# Designing a minibinder against a gp53-like tail fiber protein

The target is a putative tail fiber protein with a gp53-like C-terminal domain, and the sequence used here may be just one domain of it. Its binding site is a largely hydrophobic surface made of β-strands and neighboring loops, with a strand edge open to backbone hydrogen bonds.

Target sequence: MFASAFSGASGYCKLPNGVILQSAAISGIPAGGSLEVTYPIPFPNLMMFVIAAPAIAANGTTPISIAIDAASVTDPKKTIMIRNVSTVNNGGTRLFALGR

Starting binder, 89 residues: MSEEDKELEEELKEYLEAVKKAEKAIKKSGKKKKYIIKIKAPLAFYSDKGNKKTTAKKDGDYIELKDASEEEMELLRVFLELVIKALSQ

Predicted complex (target, then binder):
């Protein structure tokens, strides 16, 4: 069994073979805006996968779309850029990342 | 919990099924292949291991894992399973 520090907001879990699973809360992102998200801990070697989902728009009818951009950050082992590419504010969501 | 978490969980399960199919095809062939997994979801996804950036969009999305190895597909499957488990808590 491995130790886990996940909460509903953020945390990390170190797995066998040096793989690290992390989660982070993403605050709301204005329409057309961006947010640089810092992982709970930096990946020692590389970030491999990131998944994030937008919150449902406040009006419940307008599509929300987000994009993940690893090219705009200084150190992709530490942070990731999340962009709101829709016309409505994103109310927040969760991000999960895996790496080693 | 939230309706947003439930929606995310369901979309991730669809993603997971597509990854399982691709993983099985790679294992059967024994060779790396270009795989396009089409998932209709508002999910944003990024992978550093294929030099691919993939954004899930509401109208239609896909993931392209060029030259994916068995190890890469296994790690992606494990990743999705762990995320789904965390959301179901």
């Amino acid at each position: 069994m491995f130790a886990s520090a996940f909460s509903g907001a953020s945390g990390y879990c170190k797995l066998p073979n040096g793989v690290i699973l992390q989660s982070a809360a993403i605050s709301g992102i204005p329409a057309g805006g961006s947010l640089e998200v810092t992982y709970p801990i930096p990946f020692p070697n590389l970030m491999m996968f990131v998944i994030a989902a937008p919150a449902i728009a406040a009006n419940g009818t307008t599509p929300i779309s987000i994009a993940i951009d690893a090219a705009s950050v200084t150190d992709p082992k530490k942070t990731i850029m999340i962009r709101n590419v829709s016309t409505v504010n994103n109310g927040g969501t969760r991000l999960f990342a895996l790496g080693r | 919990m939230s309706e947003e978490d439930k929606e995310l969980e369901e979309e991730l399960k669809e993603y997971l099924e597509a990854v399982k199919k691709a993983e099985k095809a790679i294992k059967k062939s024994g060779k790396k292949k270009k795989y396009i997994i089409k998932i209709k979801a508002p999910l944003a996804f990024y992978s550093d291991k294929g030099n691919k950036k993939t954004t899930a969009k509401k109208d239609g999305d896909y993931i392209e894992l060029k030259d994916a190895s068995e190890e890469e597909m296994e790690l992606l499957r494990v990743f999705l399973e762990l995320v789904i488990k965390a959301l179901s808590q």

The binder lays its second strand along that edge, with A44, Y46 and the loop residue D48 bonding to the backbone of target A52, V50 and M48, respectively. Its second helix covers the hydrophobic face around target F49 and F96, while D5 in its first helix forms a salt bridge with target R94.

None of these binders has been made or tested; all structures and binding effects are predictions. Each mutant is built on and compared with the current lead, initially the starting binder. Mutations always refer to the binder.

## F45D and L75F

F45, in the second strand, rests against target F49 and I51, and L75, in the second helix, touches target M48. With aspartate and phenylalanine in their places, predicted binding is far weaker, and no reliable bound structure emerges. Burying a charge among hydrophobic side chains is a likely cost, though the larger ring at 75 may contribute.

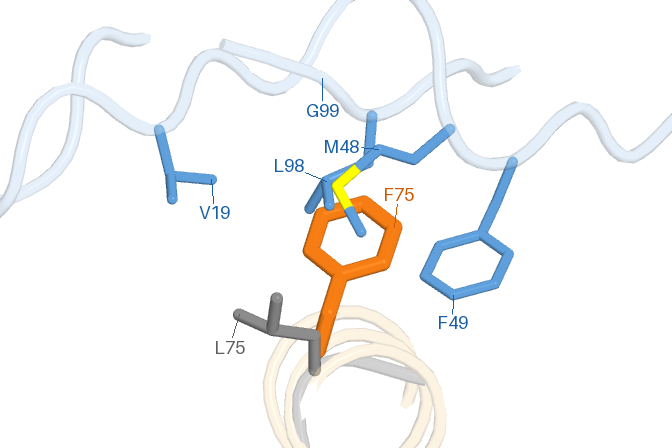
L75F overlaid on the current lead's pose near target M48, F49 and L98, with the old side chain gray, the new one orange and target residues blue. Only one of the repeated predictions is pictured each time, with dashes for its possible hydrogen bonds; the discussion ignores those that don't recur across predictions.

## A44L and L76W

Both mutations add bulk: A44 points its methyl group at target I66 and I68, and the helix residue L76 lies against target F49. The mutant is predicted to bind much more weakly. Its placement is uncertain, so crowding at either position is only a plausible explanation.

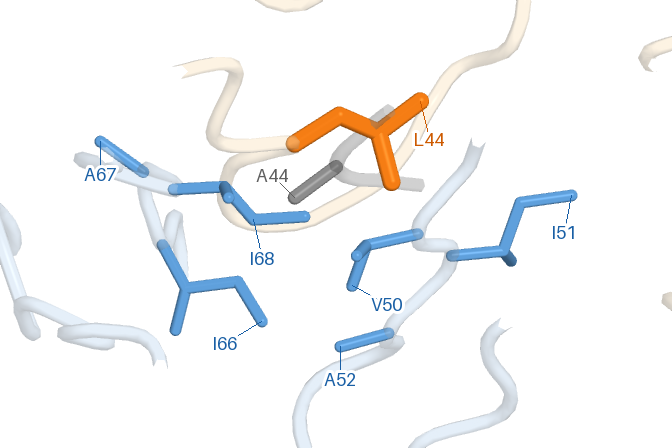
A44L overlaid on the current lead's pose, beside target A52, I66 and I68.

## A44S and F79Y

Here each side chain gains a hydroxyl. A44 sits at the strand pairing, while F79 reaches from the second helix to target L21, F49, I51, F96, A97 and L98. Predicted affinity is far lower, with no dependable pose to inspect. A hydroxyl in either nonpolar setting may lose its water without adequate compensation.

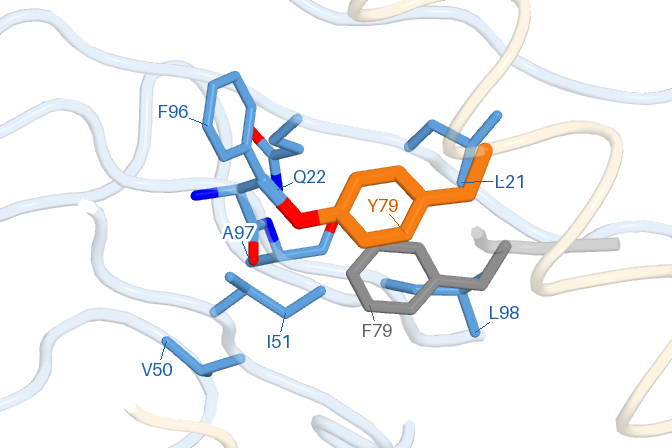
F79Y among target L21, I51, F96 and L98.

## F45M and K53I

Methionine replaces the ring that touches target F49 and I51, and isoleucine replaces a loop lysine with no consistent target contact. This mutant is predicted to bind more tightly and becomes the current lead. M45 keeps the contact with target I51, and I53 meets target A67. Binder P42 and F79 also pick up target I64 and V50, respectively. The loop's new hydrophobic contact may explain the gain, but the two mutations cannot be separated.

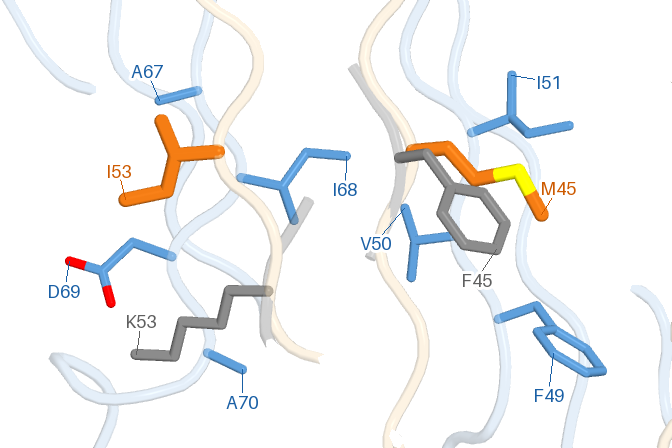
F45M and K53I with target F49, I51 and A67.

## T55I and D61G

The loop residue T55 only grazes target S65, and D61, in the third strand, has no lasting contact with the target. Predicted binding is far weaker for this pair, and the complex cannot be modelled with confidence. The sparse original contacts do not explain so large a loss; a change in the binder's own conformation is one possibility.

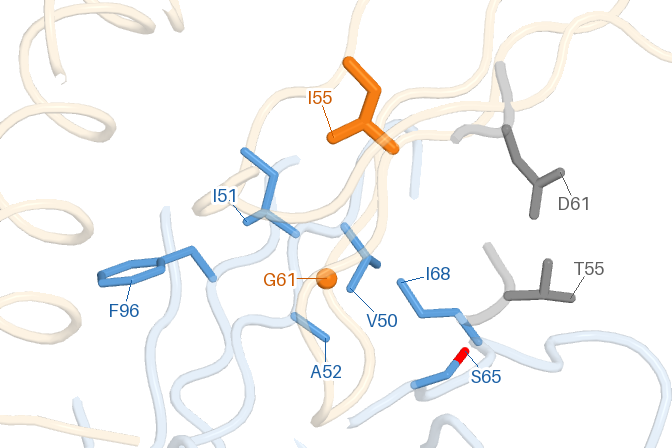
T55I and D61G overlaid on the current lead's pose, with target I51, S65, I68 and F96.

## A56Q and L76I

A56 is a loop residue just within reach of target S65, and L76 leans on target F49. The two mutations give lower predicted affinity. Q56 finds no stable partner, while I76 still touches target F49. Binder E71 loses a salt bridge with target R100, and P42 leaves target I64, suggesting that small adjustments spread across the interface.

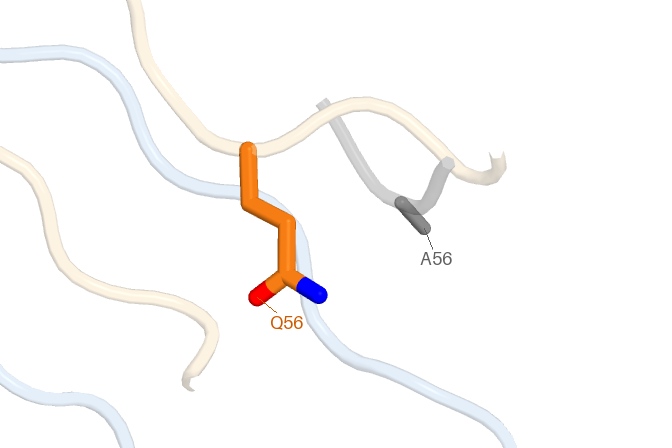
A56Q, with the current lead overlaid on the mutant's pose and no target residue near enough to draw.

## S47A and T55I

Each mutation removes a hydroxyl, one from S47, which lies against target F49, and one from T55, near target S65. The mutant is predicted to bind far more weakly and has no trustworthy pose. T55I has now appeared in two large losses, hinting that this loop tolerates isoleucine poorly, although neither mutant isolates it.

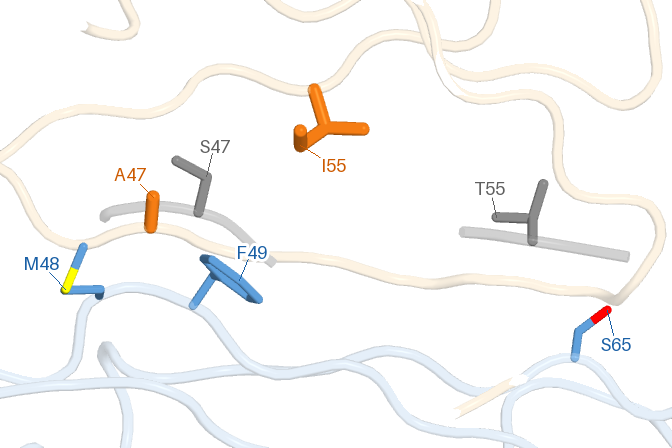
S47A and T55I with target M48, F49 and S65.

## P42T and S47E

P42, in the loop before the second strand, touches target P54 and I64; S47 touches target F49. Predicted affinity is lower with threonine and glutamate here. T42 hydrogen-bonds to the backbone of target I66 and contacts target I66 and I68, while E47 has no steady partner. The binder shifts, so that A44 pairs with target V50 in place of A52. The new contacts apparently do not make up for this altered strand register.

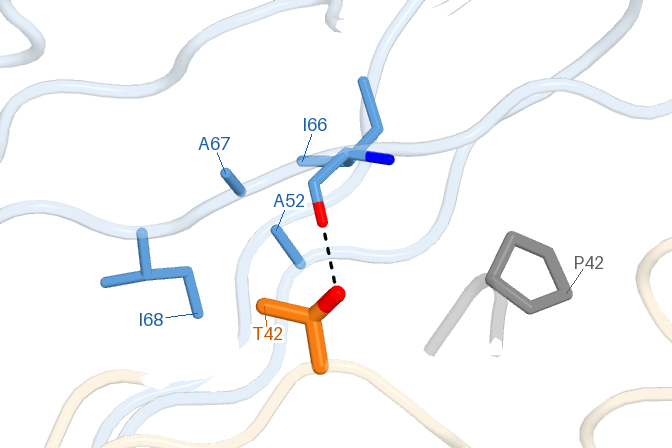
P42T near target A52, I66 and I68, with the current lead overlaid on the mutant's pose.

## Y46F and S47T

Y46 lies against target M47, V50, I68 and A70, and its neighbor S47 meets target F49. Removing a hydroxyl from the first and adding a methyl to the second makes predicted binding weaker. The binder moves, both new side chains merely brush the target, and A44 loses its backbone bond to target A52. Even conservative changes seem able to unsettle this strand.

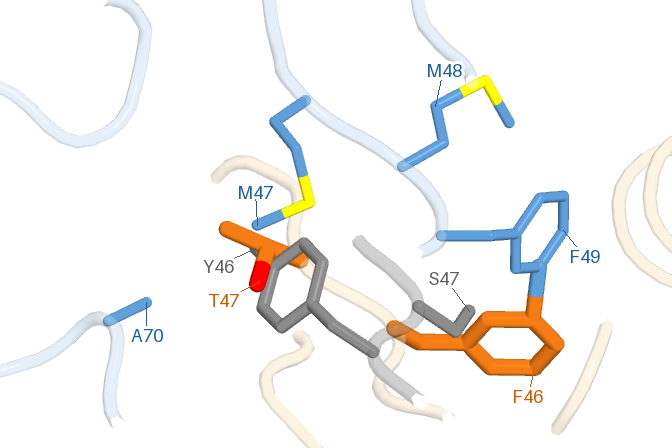
Y46F and S47T near target M47, M48, F49 and A70, with the current lead overlaid on the mutant's pose.

## D48G and L76A

D48 both touches target M48 and bonds to its backbone, while L76 contacts target F49. With both side chains trimmed, the binder is predicted to bind more weakly. G48 keeps only the hydrogen bond, A76 still reaches target F49, and P42 loses target I64. Less buried surface and a more flexible loop are likely costs.

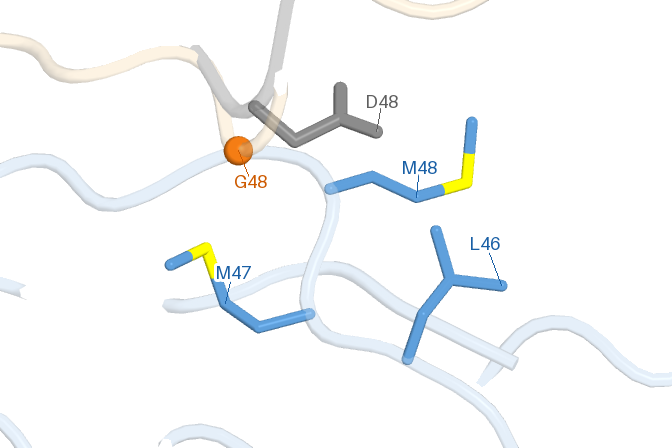
D48G beside target L46, M47 and M48.

## A44L and A56S

A44, facing target I66 and I68, again becomes leucine, now alongside serine at A56, near target S65. Predicted binding is weaker. L44 contacts target I68 and A70 and pairs with target V50, while P42 takes over the backbone bond to target A52. The leucine probably does not fit the alanine's space, so the strand slides.

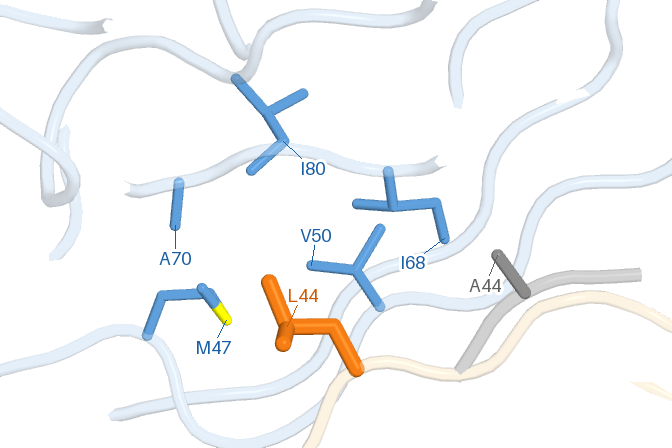
A44L near target V50, I68 and A70, with the current lead overlaid on the mutant's pose.

## L43I and F79Y

The loop residue L43 touches target I51 and A53, and F79 occupies the adjoining hydrophobic patch. Predicted affinity falls sharply, and no convincing complex results. This second large loss involving F79Y suggests that the patch disfavors a hydroxyl, though the altered branching at 43 could also matter.

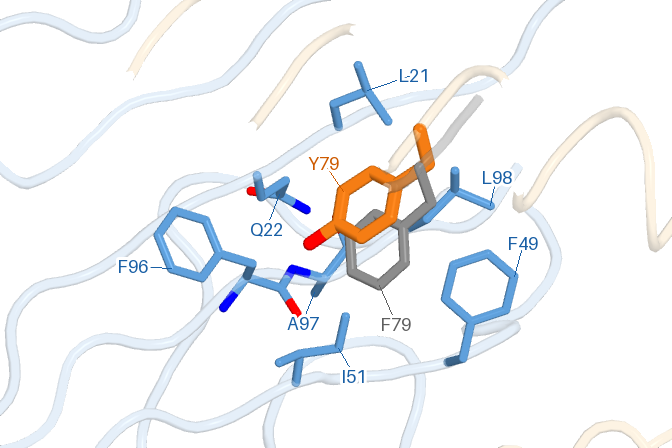
F79Y with target L21, F49, I51, F96 and L98.

## M45F and A86M

M45, touching target I51, returns to phenylalanine. A86, late in the second helix and only skimming target A3 and F96, becomes methionine. Predicted binding is stronger, and both mutations pass into the current lead. F45 contacts target I51 as methionine did, while M86 extends to target F6 and L21. The long, flexible side chain plausibly covers hydrophobic surface that alanine cannot reach, and the restored ring may help too.

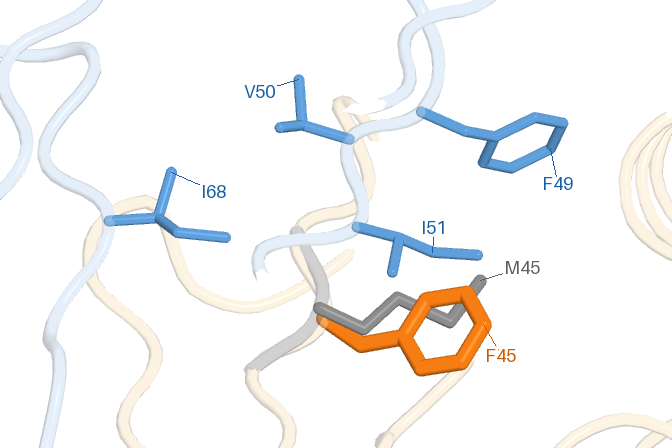
M45F beside target F49, V50, I51 and I68.

## Y46A and L80G

These mutations remove the ring lying against target M47, V50, I68 and A70, and a helix leucine in marginal contact with target I51. The mutant is predicted to bind more weakly. A46 retains the backbone bond to target V50, but its side chain reaches only target I68, and binder L43 loses target I51. Lost packing is a likely cause, and glycine may also destabilize the helix.

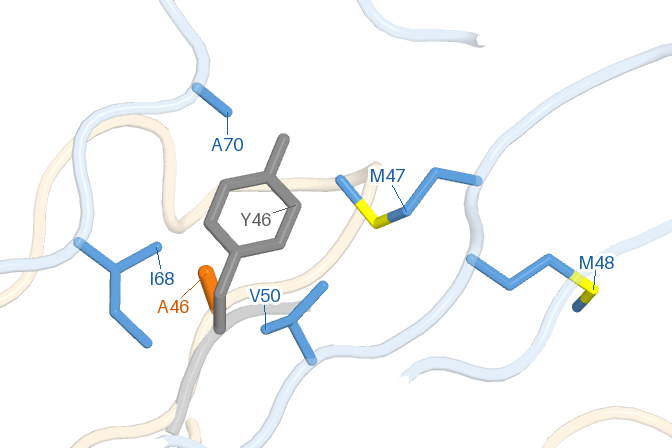
Y46A with target M47, V50, I68 and A70.

## F45L and S47M

In the current lead, the strand residues F45 and S47 touch target I51 and F49, respectively. Leucine and methionine here lower the predicted affinity. Each keeps its partner, but Y46 loses its packing against target V50, L75 moves from target M48 to F49, and E71 loses its salt bridge with target R100. The new shapes may disturb their neighbors' fit.

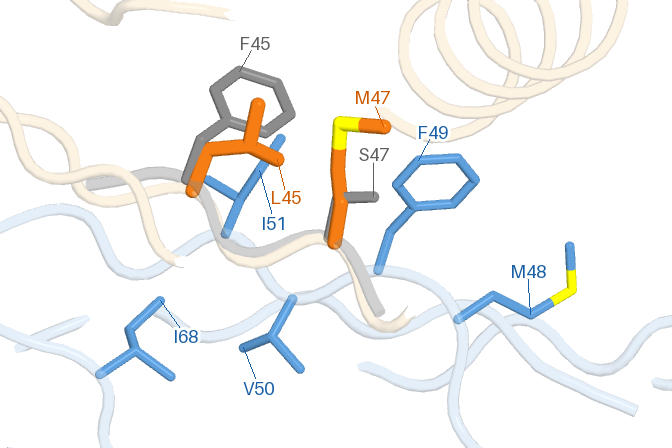
F45L and S47M beside target M48, F49 and I51.

## D5E and A44S

D5E lengthens the side chain paired with target R94, and A44S adds a hydroxyl next to target I66 and I68. The result is weaker predicted binding. E5 preserves the salt bridge. S44 keeps its contacts with target A52 and I68, but trades packing against target I66 for a hydrogen bond to its backbone. That bond may not repay the cost of desolvating serine, and the longer glutamate may be costlier to hold in place.

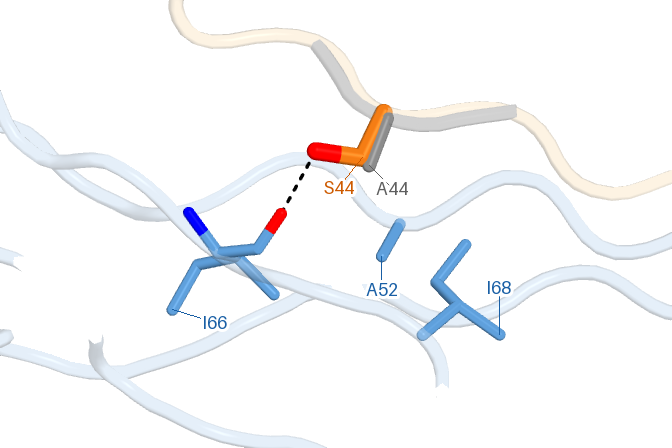
A44S with target A52, I66 and I68.

## D61G and E72D

Glycine replaces D61, which has no regular target contact, and aspartate shortens E72, a second-helix residue at the fringe of target F49. This mutant is predicted to bind far more tightly and becomes the current lead. G61 still has no target partner, D72 only brushes target M48 and F49, and binder I53 gains target A71. These contacts do little to explain so large a gain, which may arise within the binder itself. The result also points toward T55I as the problem in the earlier mutant containing D61G.

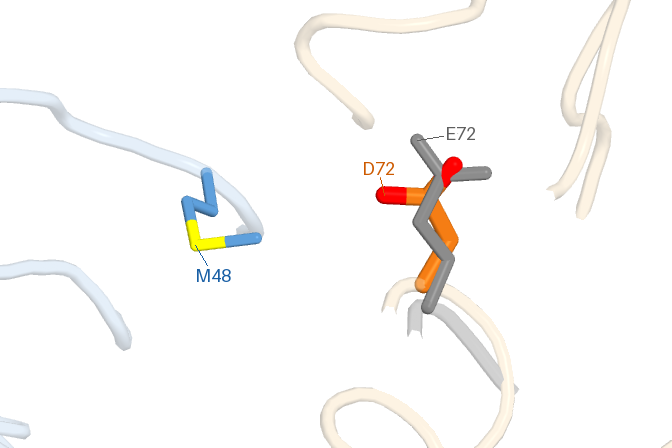
E72D beside target M48.

## The resulting design

The best design carries K53I, D61G, E72D and A86M, and its predicted affinity is far higher than that of the starting binder.

Final sequence: MSEEDKELEEELKEYLEAVKKAEKAIKKSGKKKKYIIKIKAPLAFYSDKGNKITTAKKDGGYIELKDASEEDMELLRVFLELVIKMLSQ

Its interface is modelled with confidence. The original strand pairing remains, and the backbone of binder loop residues K52, T54 and A56 hydrogen-bonds to target A70, I68 and S65, respectively.

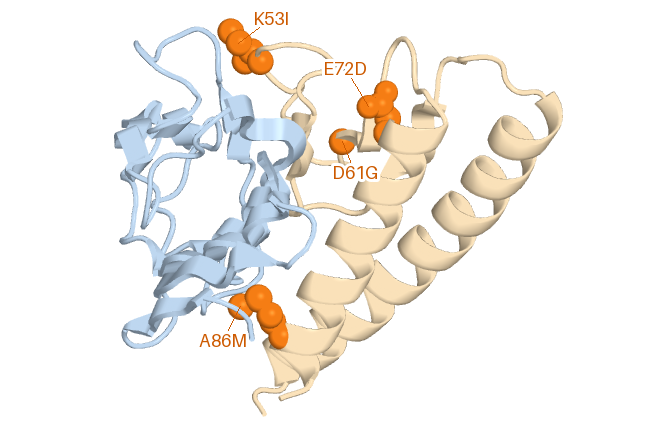
The whole final complex, with the target pale blue, the binder pale orange and side chains that differ from the start as orange spheres.

## What this target wants from a binder

The predictions favor a binder that pairs in register with target M48, V50 and A52. Along that stretch of the binder, they prefer proline at 42, leucine at 43, a small alanine at 44, a large hydrophobic residue at 45 (phenylalanine, with methionine tolerated), tyrosine at 46, a compact serine at 47 and aspartate over glycine at 48.

On the second helix, they favor nonpolar coverage: leucines at 75 and 76, phenylalanine at 79 in the central patch, and methionine at 86 reaching target F6 and L21. Binder I53 adds a hydrophobic loop contact, while D5 and E71 supply acidic partners for target R94 and R100. Binder G61 and D72 are favored together despite making little direct contact.

The predictions argue against charge at 45, a hydroxyl at 79, larger side chains at 44 or 47, isoleucine at 55, and loss of the ring at 46. Because every mutant changes two positions, each single-position preference remains an inference.